Designing a minibinder against a SKP1-like protein

This site posed a mixed chemical problem. The target, a SKP1-like protein from Oleaceae (possibly just one domain of it), presented aliphatic and aromatic side chains among many charged ones, across both helices and loops. A binder had to cover the greasy parts without stranding the charges away from water.

Target sequence: MVKLRSSDNEEFEIEDSRAEQCVTLKNIIEDDCASSVIPVQVESQILSKVITYLNIHGDSSLDEKDKNQFDEKFVDEDFPLLFEYMLAANYLDIKSLLDVCSTKVANKIENKSVEFTRRLFGIENDFTQEEEEKYRQKYAWAFEGIEED

Starting design, a three-helix minibinder of 66 residues: SSEVQTMIAKKLIKKGAKIKNKKKRREKREAIIYQIFYFDKYGLLSEEEMVKLLKEIKNEFKKAEQ

The predicted pose of the binder on its target:
Amino acid sequence: MVKLRSSDNEEFEIEDSRAEQCVTLKNIIEDDCASSVIPVQVESQILSKVITYLNIHGDSSLDEKDKNQFDEKFVDEDFPLLFEYMLAANYLDIKSLLDVCSTKVANKIENKSVEFTRRLFGIENDFTQEEEEKYRQKYAWAFEGIEED
Amino acid sequence: SSEVQTMIAKKLIKKGAKIKNKKKRREKREAIIYQIFYFDKYGLLSEEEMVKLLKEIKNEFKKAEQ
Repeated sequence: MVKLRSSDNEEFEIEDSRAEQCVTLKNIIEDDCASSVIPVQVESQILSKVITYLNIHGDSSLDEKDKNQFDEKFVDEDFPLLFEYMLAANYLDIKSLLDVCSTKVANKIENKSVEFTRRLFGIENDFTQEEEEKYRQKYAWAFEGIEED
Repeated sequence: SSEVQTMIAKKLIKKGAKIKNKKKRREKREAIIYQIFYFDKYGLLSEEEMVKLLKEIKNEFKKAEQ
């Protein structure tokens, strides 16, 4: 068992085999440095959800269909919570969780306006016509290939 | 962090490059470029990270043309 302490000072326990899905925690466990409580920069609400994800994905009695069904429900969340999951997954280096969450976010914004995406990331200013023209001129090469054929 | 923005951008690039309709694919490529410009303008990506993503767009959408 590995003990984790959230950023808001709540403690959680997780089996070593489940914690090893976090590359960060796997390295600590392999170095035999997990005898004390490991502080993690994740709030307890998010850490609890992440631990549930790790337990499901580490359960060898579940097949891929069960895990995929769980994932669909797990990421059926509003953007603020999905971003918290992505931040936690990136911090703990949980590649599978990061991939599932980032795919969901990309799907949600795929057909949305630039204005919707701006609000999602908390961007406050609009692009002016002058600013847009500067980017188009400076990075004109990024638009090449559309026009060459 | 910029890693999250990069991951989202890469997913958008892969999905956009799979669009079969040539006109819609071209429009999506341009939309993704502008989204990356927004990330750079507001400091959510470094210029180096933005340039790397712009190169990835060019490469992935060229593959879709082939």

All structures and changes in binding described here were computed, not measured. A script chose the mutations, and each trial was built on the running best and compared with it.

1. K28F was classified as neutral for predicted affinity. In the binder's second helix, K28 had hydrogen-bonded to the backbone of target E110, whereas phenylalanine simply lay against that residue. A few contacts elsewhere also dropped out, including that of binder L44 with target I123. The ring may have made up for the missing bond, but it offered no net gain, and the starting design remained the running best.

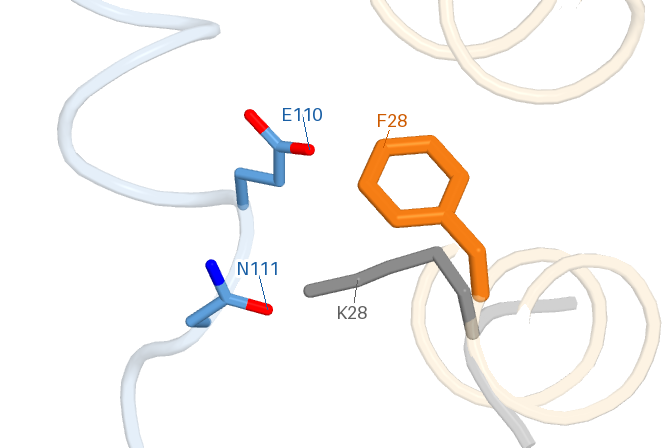
K28F beside target E110 and N111, with the old side chain in gray, the new one in orange and target residues in blue. Throughout, dashed lines are the polar contacts of just the one model drawn; the discussion ignores those that don't recur across predictions.

2. With M7Q and A31T together, predicted binding improved over the running best. In the first helix, glutamine kept the contact that methionine had made with target L98. In the second, A31 had lacked any steady partner, while the larger, branched threonine reached target V114. Elsewhere, binder Q5 met target F121, L12 met E110 and Y38 gained a hydrogen bond to D126, although binder E3 lost its bond to target N90. This trial alone could not divide the credit, and both mutations were carried forward.

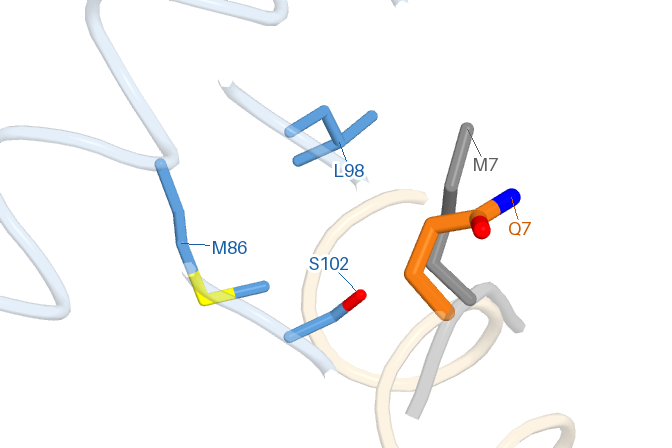
M7Q with target M86, L98 and S102.

3. Engineered into the running best, Q5Y was predicted to preserve binding. Glutamine at this first-helix position touched target F121, and tyrosine reached both F121 and F83. An aromatic ring is a reasonable partner for phenylalanines, but the extra contact brought no clear benefit, so Q5 stayed.

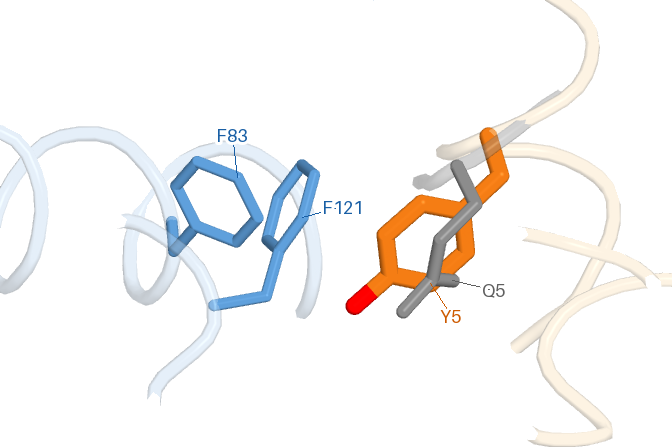
Q5Y with target F83 and F121.

4. F37W came out as affinity-neutral in the prediction. Binder F37, in the second helix, sat among the aromatic target residues F127, Y135, Y139 and F143. Tryptophan kept all of these and also touched R136. The cluster apparently had room for a larger ring, but phenylalanine already served about as well and was retained.

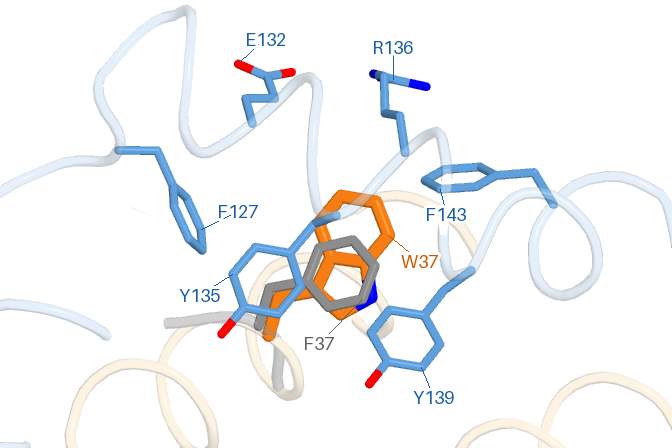
F37W among target F127, E132, Y135, R136, Y139 and F143.

5. With K11E, computed binding deteriorated relative to the running best. From the first helix, K11 had formed a salt bridge with target D99, hydrogen-bonded to T103 and rested against S102 and A106. Glutamate managed only a glancing contact with A106. The likely explanation was that a shorter, negative side chain gave up the lysine's reach and also put like charge near D99. The mutation was discarded.

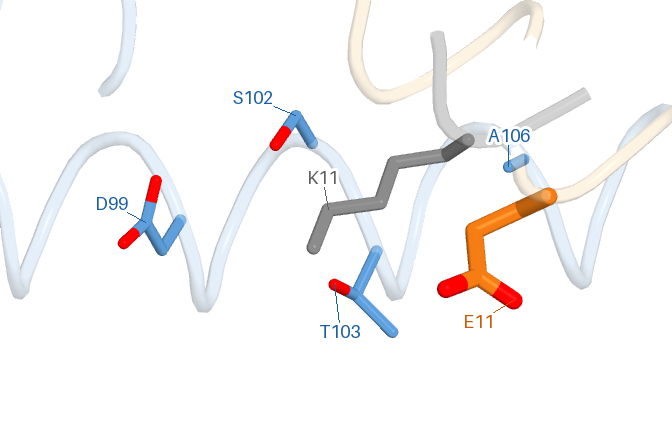
K11E with target D99, S102, T103 and A106.

6. Introduced together, Y38R and L54Q were predicted to loosen binding greatly. Binder Y38, in the second helix, had contacted target V114, R118, I123, D126 and F127, with a hydrogen bond to D126. Binder L54, in the third, had nestled against target Y139, W141 and A142. The variant could not be placed reliably on the target, so its new contacts were unknown. Both mutations put strongly polar groups into largely hydrophobic surroundings, and either or both could have done the damage. Neither was kept.

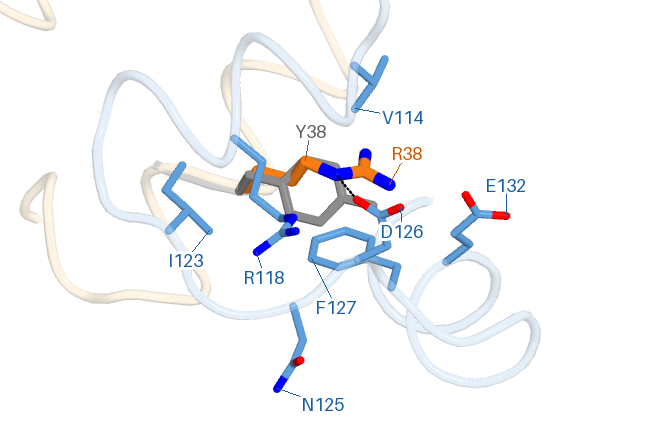
Y38R with target V114, R118, I123, N125, D126, F127 and E132.

7. F39M was classed as reducing predicted affinity. The second-helix F39 had rested against target F121, and with methionine the binding arrangement became uncertain. Since methionine is also hydrophobic, the result suggested that the flat, rigid shape of the ring mattered here, possibly for the binder's own fold as well. F39 stayed.

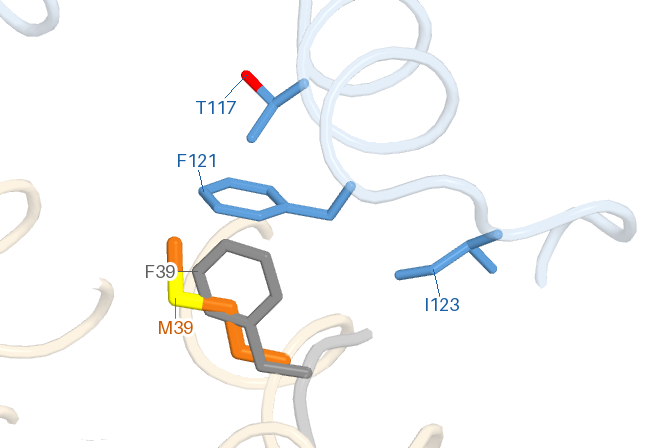
F39M with target T117, F121 and I123.

8. With E47Y, modelled binding held steady. In the third helix, E47 had made a salt bridge with target K138 and a hydrogen bond to Y139. Tyrosine traded these for packing against Y139, while binder K41 and Y42 lost some contact with target Y135 and N125, respectively. Polar pairing and ring packing seemed roughly interchangeable at this spot, and the running best kept its glutamate.

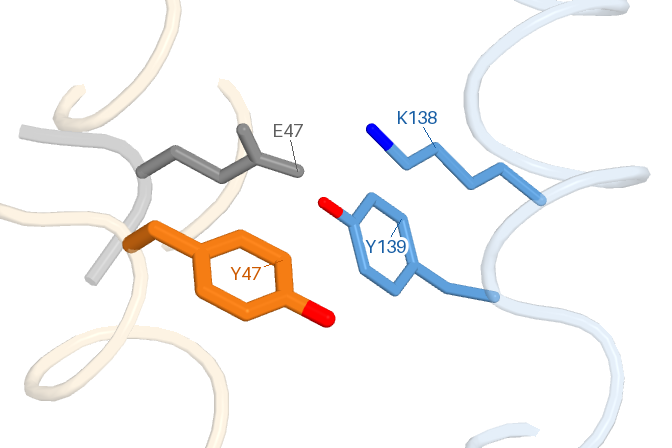
E47Y with target K138 and Y139.

9. Engineered into the running best, Q7M weakened predicted binding. It restored the original first-helix methionine while leaving T31 in place, which suggested that glutamine had contributed to the gain in trial 2. Both side chains touched target L98, so the contacts did not explain the difference. Q7 was retained.

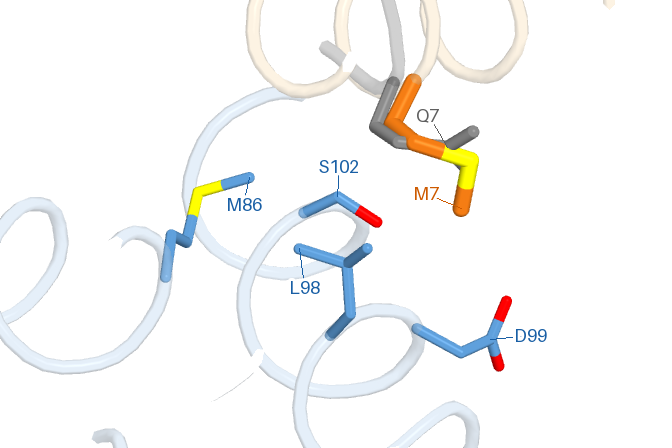
Q7M with target M86, L98, D99 and S102.

10. K28R was predicted to be affinity-enhancing. Arginine preserved the lysine's hydrogen bond to the backbone of target E110, and added a salt bridge with E110 and a hydrogen bond to N111. Binder K15 also picked up contact with target A106. A guanidinium group can donate hydrogen bonds in several directions at once, which plausibly explained why it gained where phenylalanine had only matched lysine. This design became the running best.

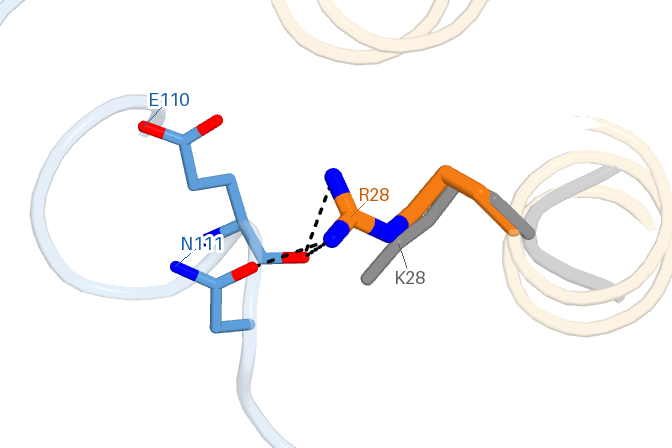
K28R with target E110 and N111.

11. With Q5Y, now tried alongside R28, predicted binding stayed about level. Tyrosine again added target F83 to the F121 contact made by glutamine, and binder V4 gained contacts with target F83 and N90. However, binder R28 lost its salt bridge with target E110, and K15 no longer touched A106. Gains and losses may have cancelled, and the mutation was not adopted.

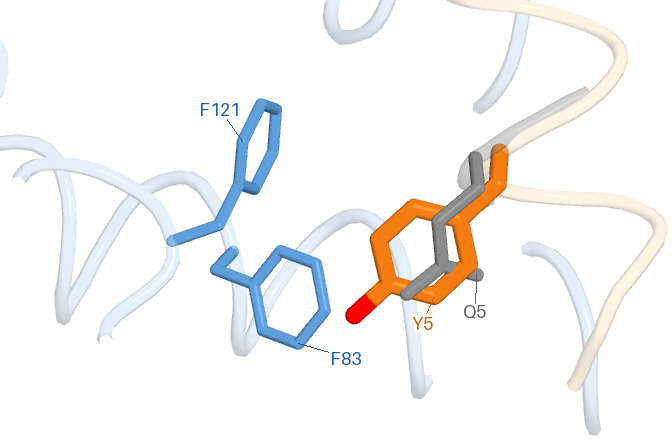
Q5Y, in the R28 background, with target F83 and F121.

12. Added to the running best, Y42W was predicted to tighten binding. Near the end of the second helix, Y42 had leaned against target I123 and N125 and hydrogen-bonded to the N125 backbone. Tryptophan kept that bond and the I123 contact while extending to T117 and R118. The indole probably suited this patch because it combines a broad face with a hydrogen-bond donor. Other contacts shifted too: binder Q35 bonded to the backbone of target I109, and L44 and V4 met F121 and F83, respectively, while binder Q5 and K15 lost some packing. W42 was carried forward.

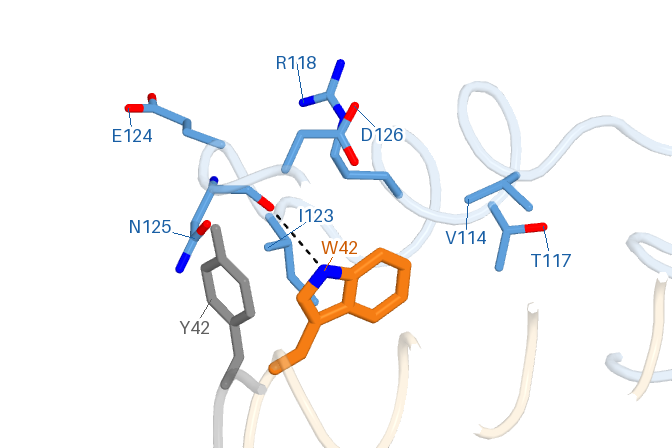
Y42W with target V114, T117, R118, I123, E124, N125 and D126.

13. R29N fell into the affinity-reducing class in the prediction. From the second helix, R29 had hydrogen-bonded to the backbone of target A142 and E144 and touched I146. Asparagine kept only the I146 contact, presumably being too short to reach those backbone groups. The contacts of binder Q35 with target I109 and of L44 with F121 also disappeared. Arginine stayed.

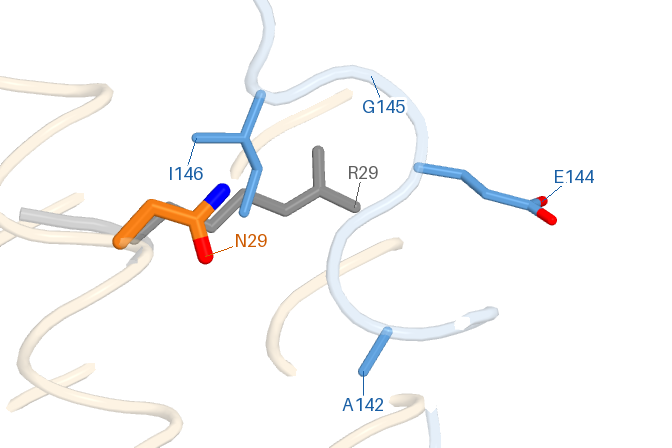
R29N with target A142, E144, G145 and I146.

14. With L12K, predicted binding deteriorated sharply. Binder L12, in the first helix, had fitted against target A106, I109 and E110, and the lysine variant yielded no dependable bound structure. Although E110 might have looked like a partner for lysine, the cost of burying a charge beside A106 and I109 probably dominated. The mutation was rejected.

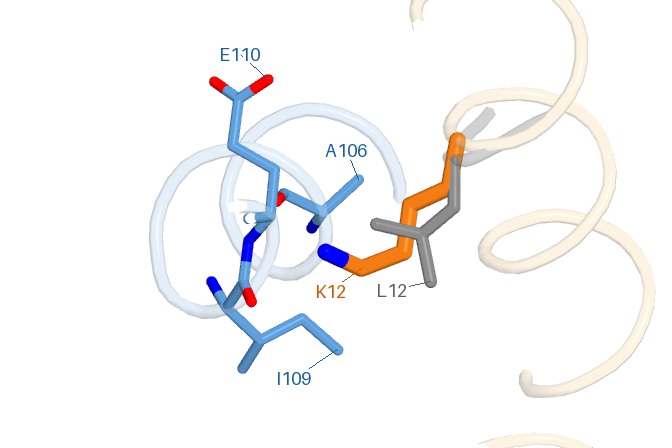
L12K, with the variant laid onto the earlier design's pose, beside target A106, I109 and E110.

15. Engineered into the running best, E30K strengthened computed binding. In the starting design, this second-helix glutamate had formed a salt bridge with target R136, but by now it touched only I146, as did the lysine that replaced it. Binder R29 even lost its backbone bonds to target A142 and E144, so direct contacts did not account for the gain. One possibility was that positive charge better suited the nearby acidic tail of the target, including E147, E148 and D149. K30 was carried forward.

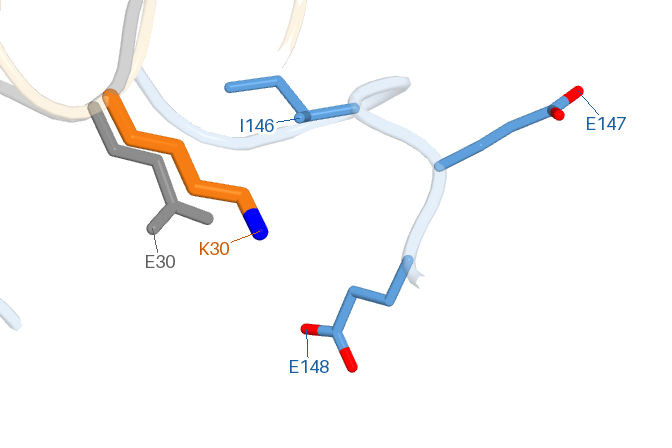
E30K with target I146, E147 and E148.

16. K41F was classified as enhancing predicted affinity. Late in the second helix, K41 had lain against target F127, E131 and Y135 and formed a salt bridge with E131. Phenylalanine gave up the bridge but kept that packing and the backbone hydrogen bond to Y135, and it also reached N125. Binder Y38 gained contact with target T117, and W42 showed its bond to the N125 backbone again, while salt bridges from binder R26 to target E147 and from K58 to E144 were lost. A ring between aromatic neighbours was apparently worth more than the charge pairs, and this became the running best.

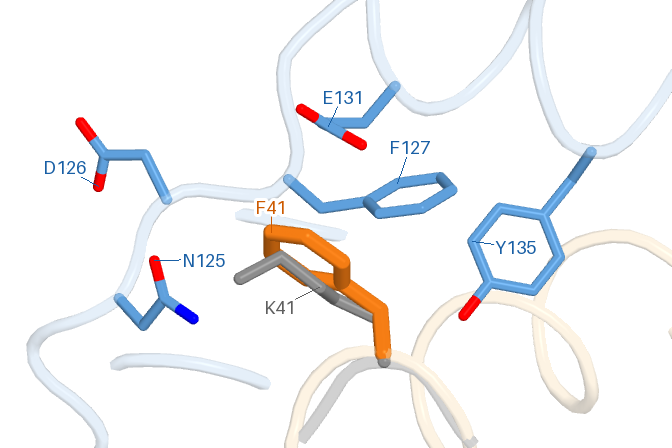
K41F with target N125, D126, F127, E131 and Y135.

17. With Q7I, expected binding held steady. Isoleucine touched target L98 just as glutamine had. Binder E3 regained its hydrogen bond to target N90, and K11 exchanged packing against T103 for a hydrogen bond. Because hydrophobic isoleucine was tolerated, methionine's poorer showing could not simply be put down to a need for polarity at position 7. Q7 was kept.

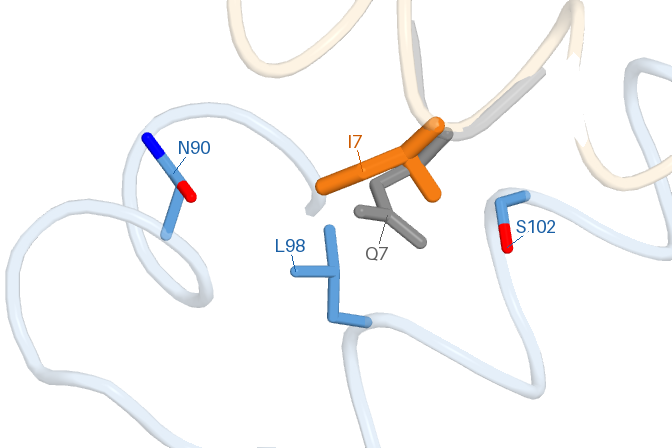
Q7I with target N90, L98 and S102.

The overall best design came from trial 16 and carried M7Q, K28R, E30K, A31T, K41F and Y42W. Its predicted binding was far better than that of the start, and its interface was modelled with confidence. T31 had no steady target contact in this structure and was never tested alone, so its contribution remained unclear.

Final sequence: SSEVQTQIAKKLIKKGAKIKNKKKRRERRKTIIYQIFYFDFWGLLSEEEMVKLLKEIKNEFKKAEQ

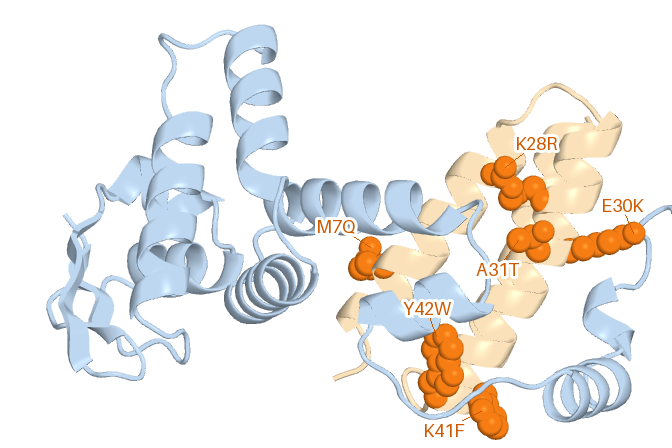
The whole final complex, with the target in pale blue, the binder in pale orange and the side chains that differ from the start as orange spheres.

Overall, the predictions favored a hydrophobic, aromatic-rich centre. On the binder's second helix, that meant phenylalanine or tryptophan at 37 for the cluster around target Y139 and F143, phenylalanine at 39 against F121, phenylalanine at 41 beside F127 and Y135, and tryptophan at 42 across T117, R118 and I123. They favored keeping leucine at binder position 12, against target A106 and I109. Binder Y38 and L54 also looked worth preserving, although they were only changed as a pair.

Around that centre, the predictions favored long, positive side chains on the binder: lysine at 11 for target D99, arginine at 28 for E110 and N111, and arginine at 29 and lysine at 30 near the acidic tail. Position 7 did better with glutamine than methionine and accepted isoleucine, while tyrosine at 5 or 47 added nothing clear. The changes they disfavored were a charge at 12, an acid at 11, a short side chain at 29, methionine in place of the ring at 39, and polar replacements at 38 and 54 together.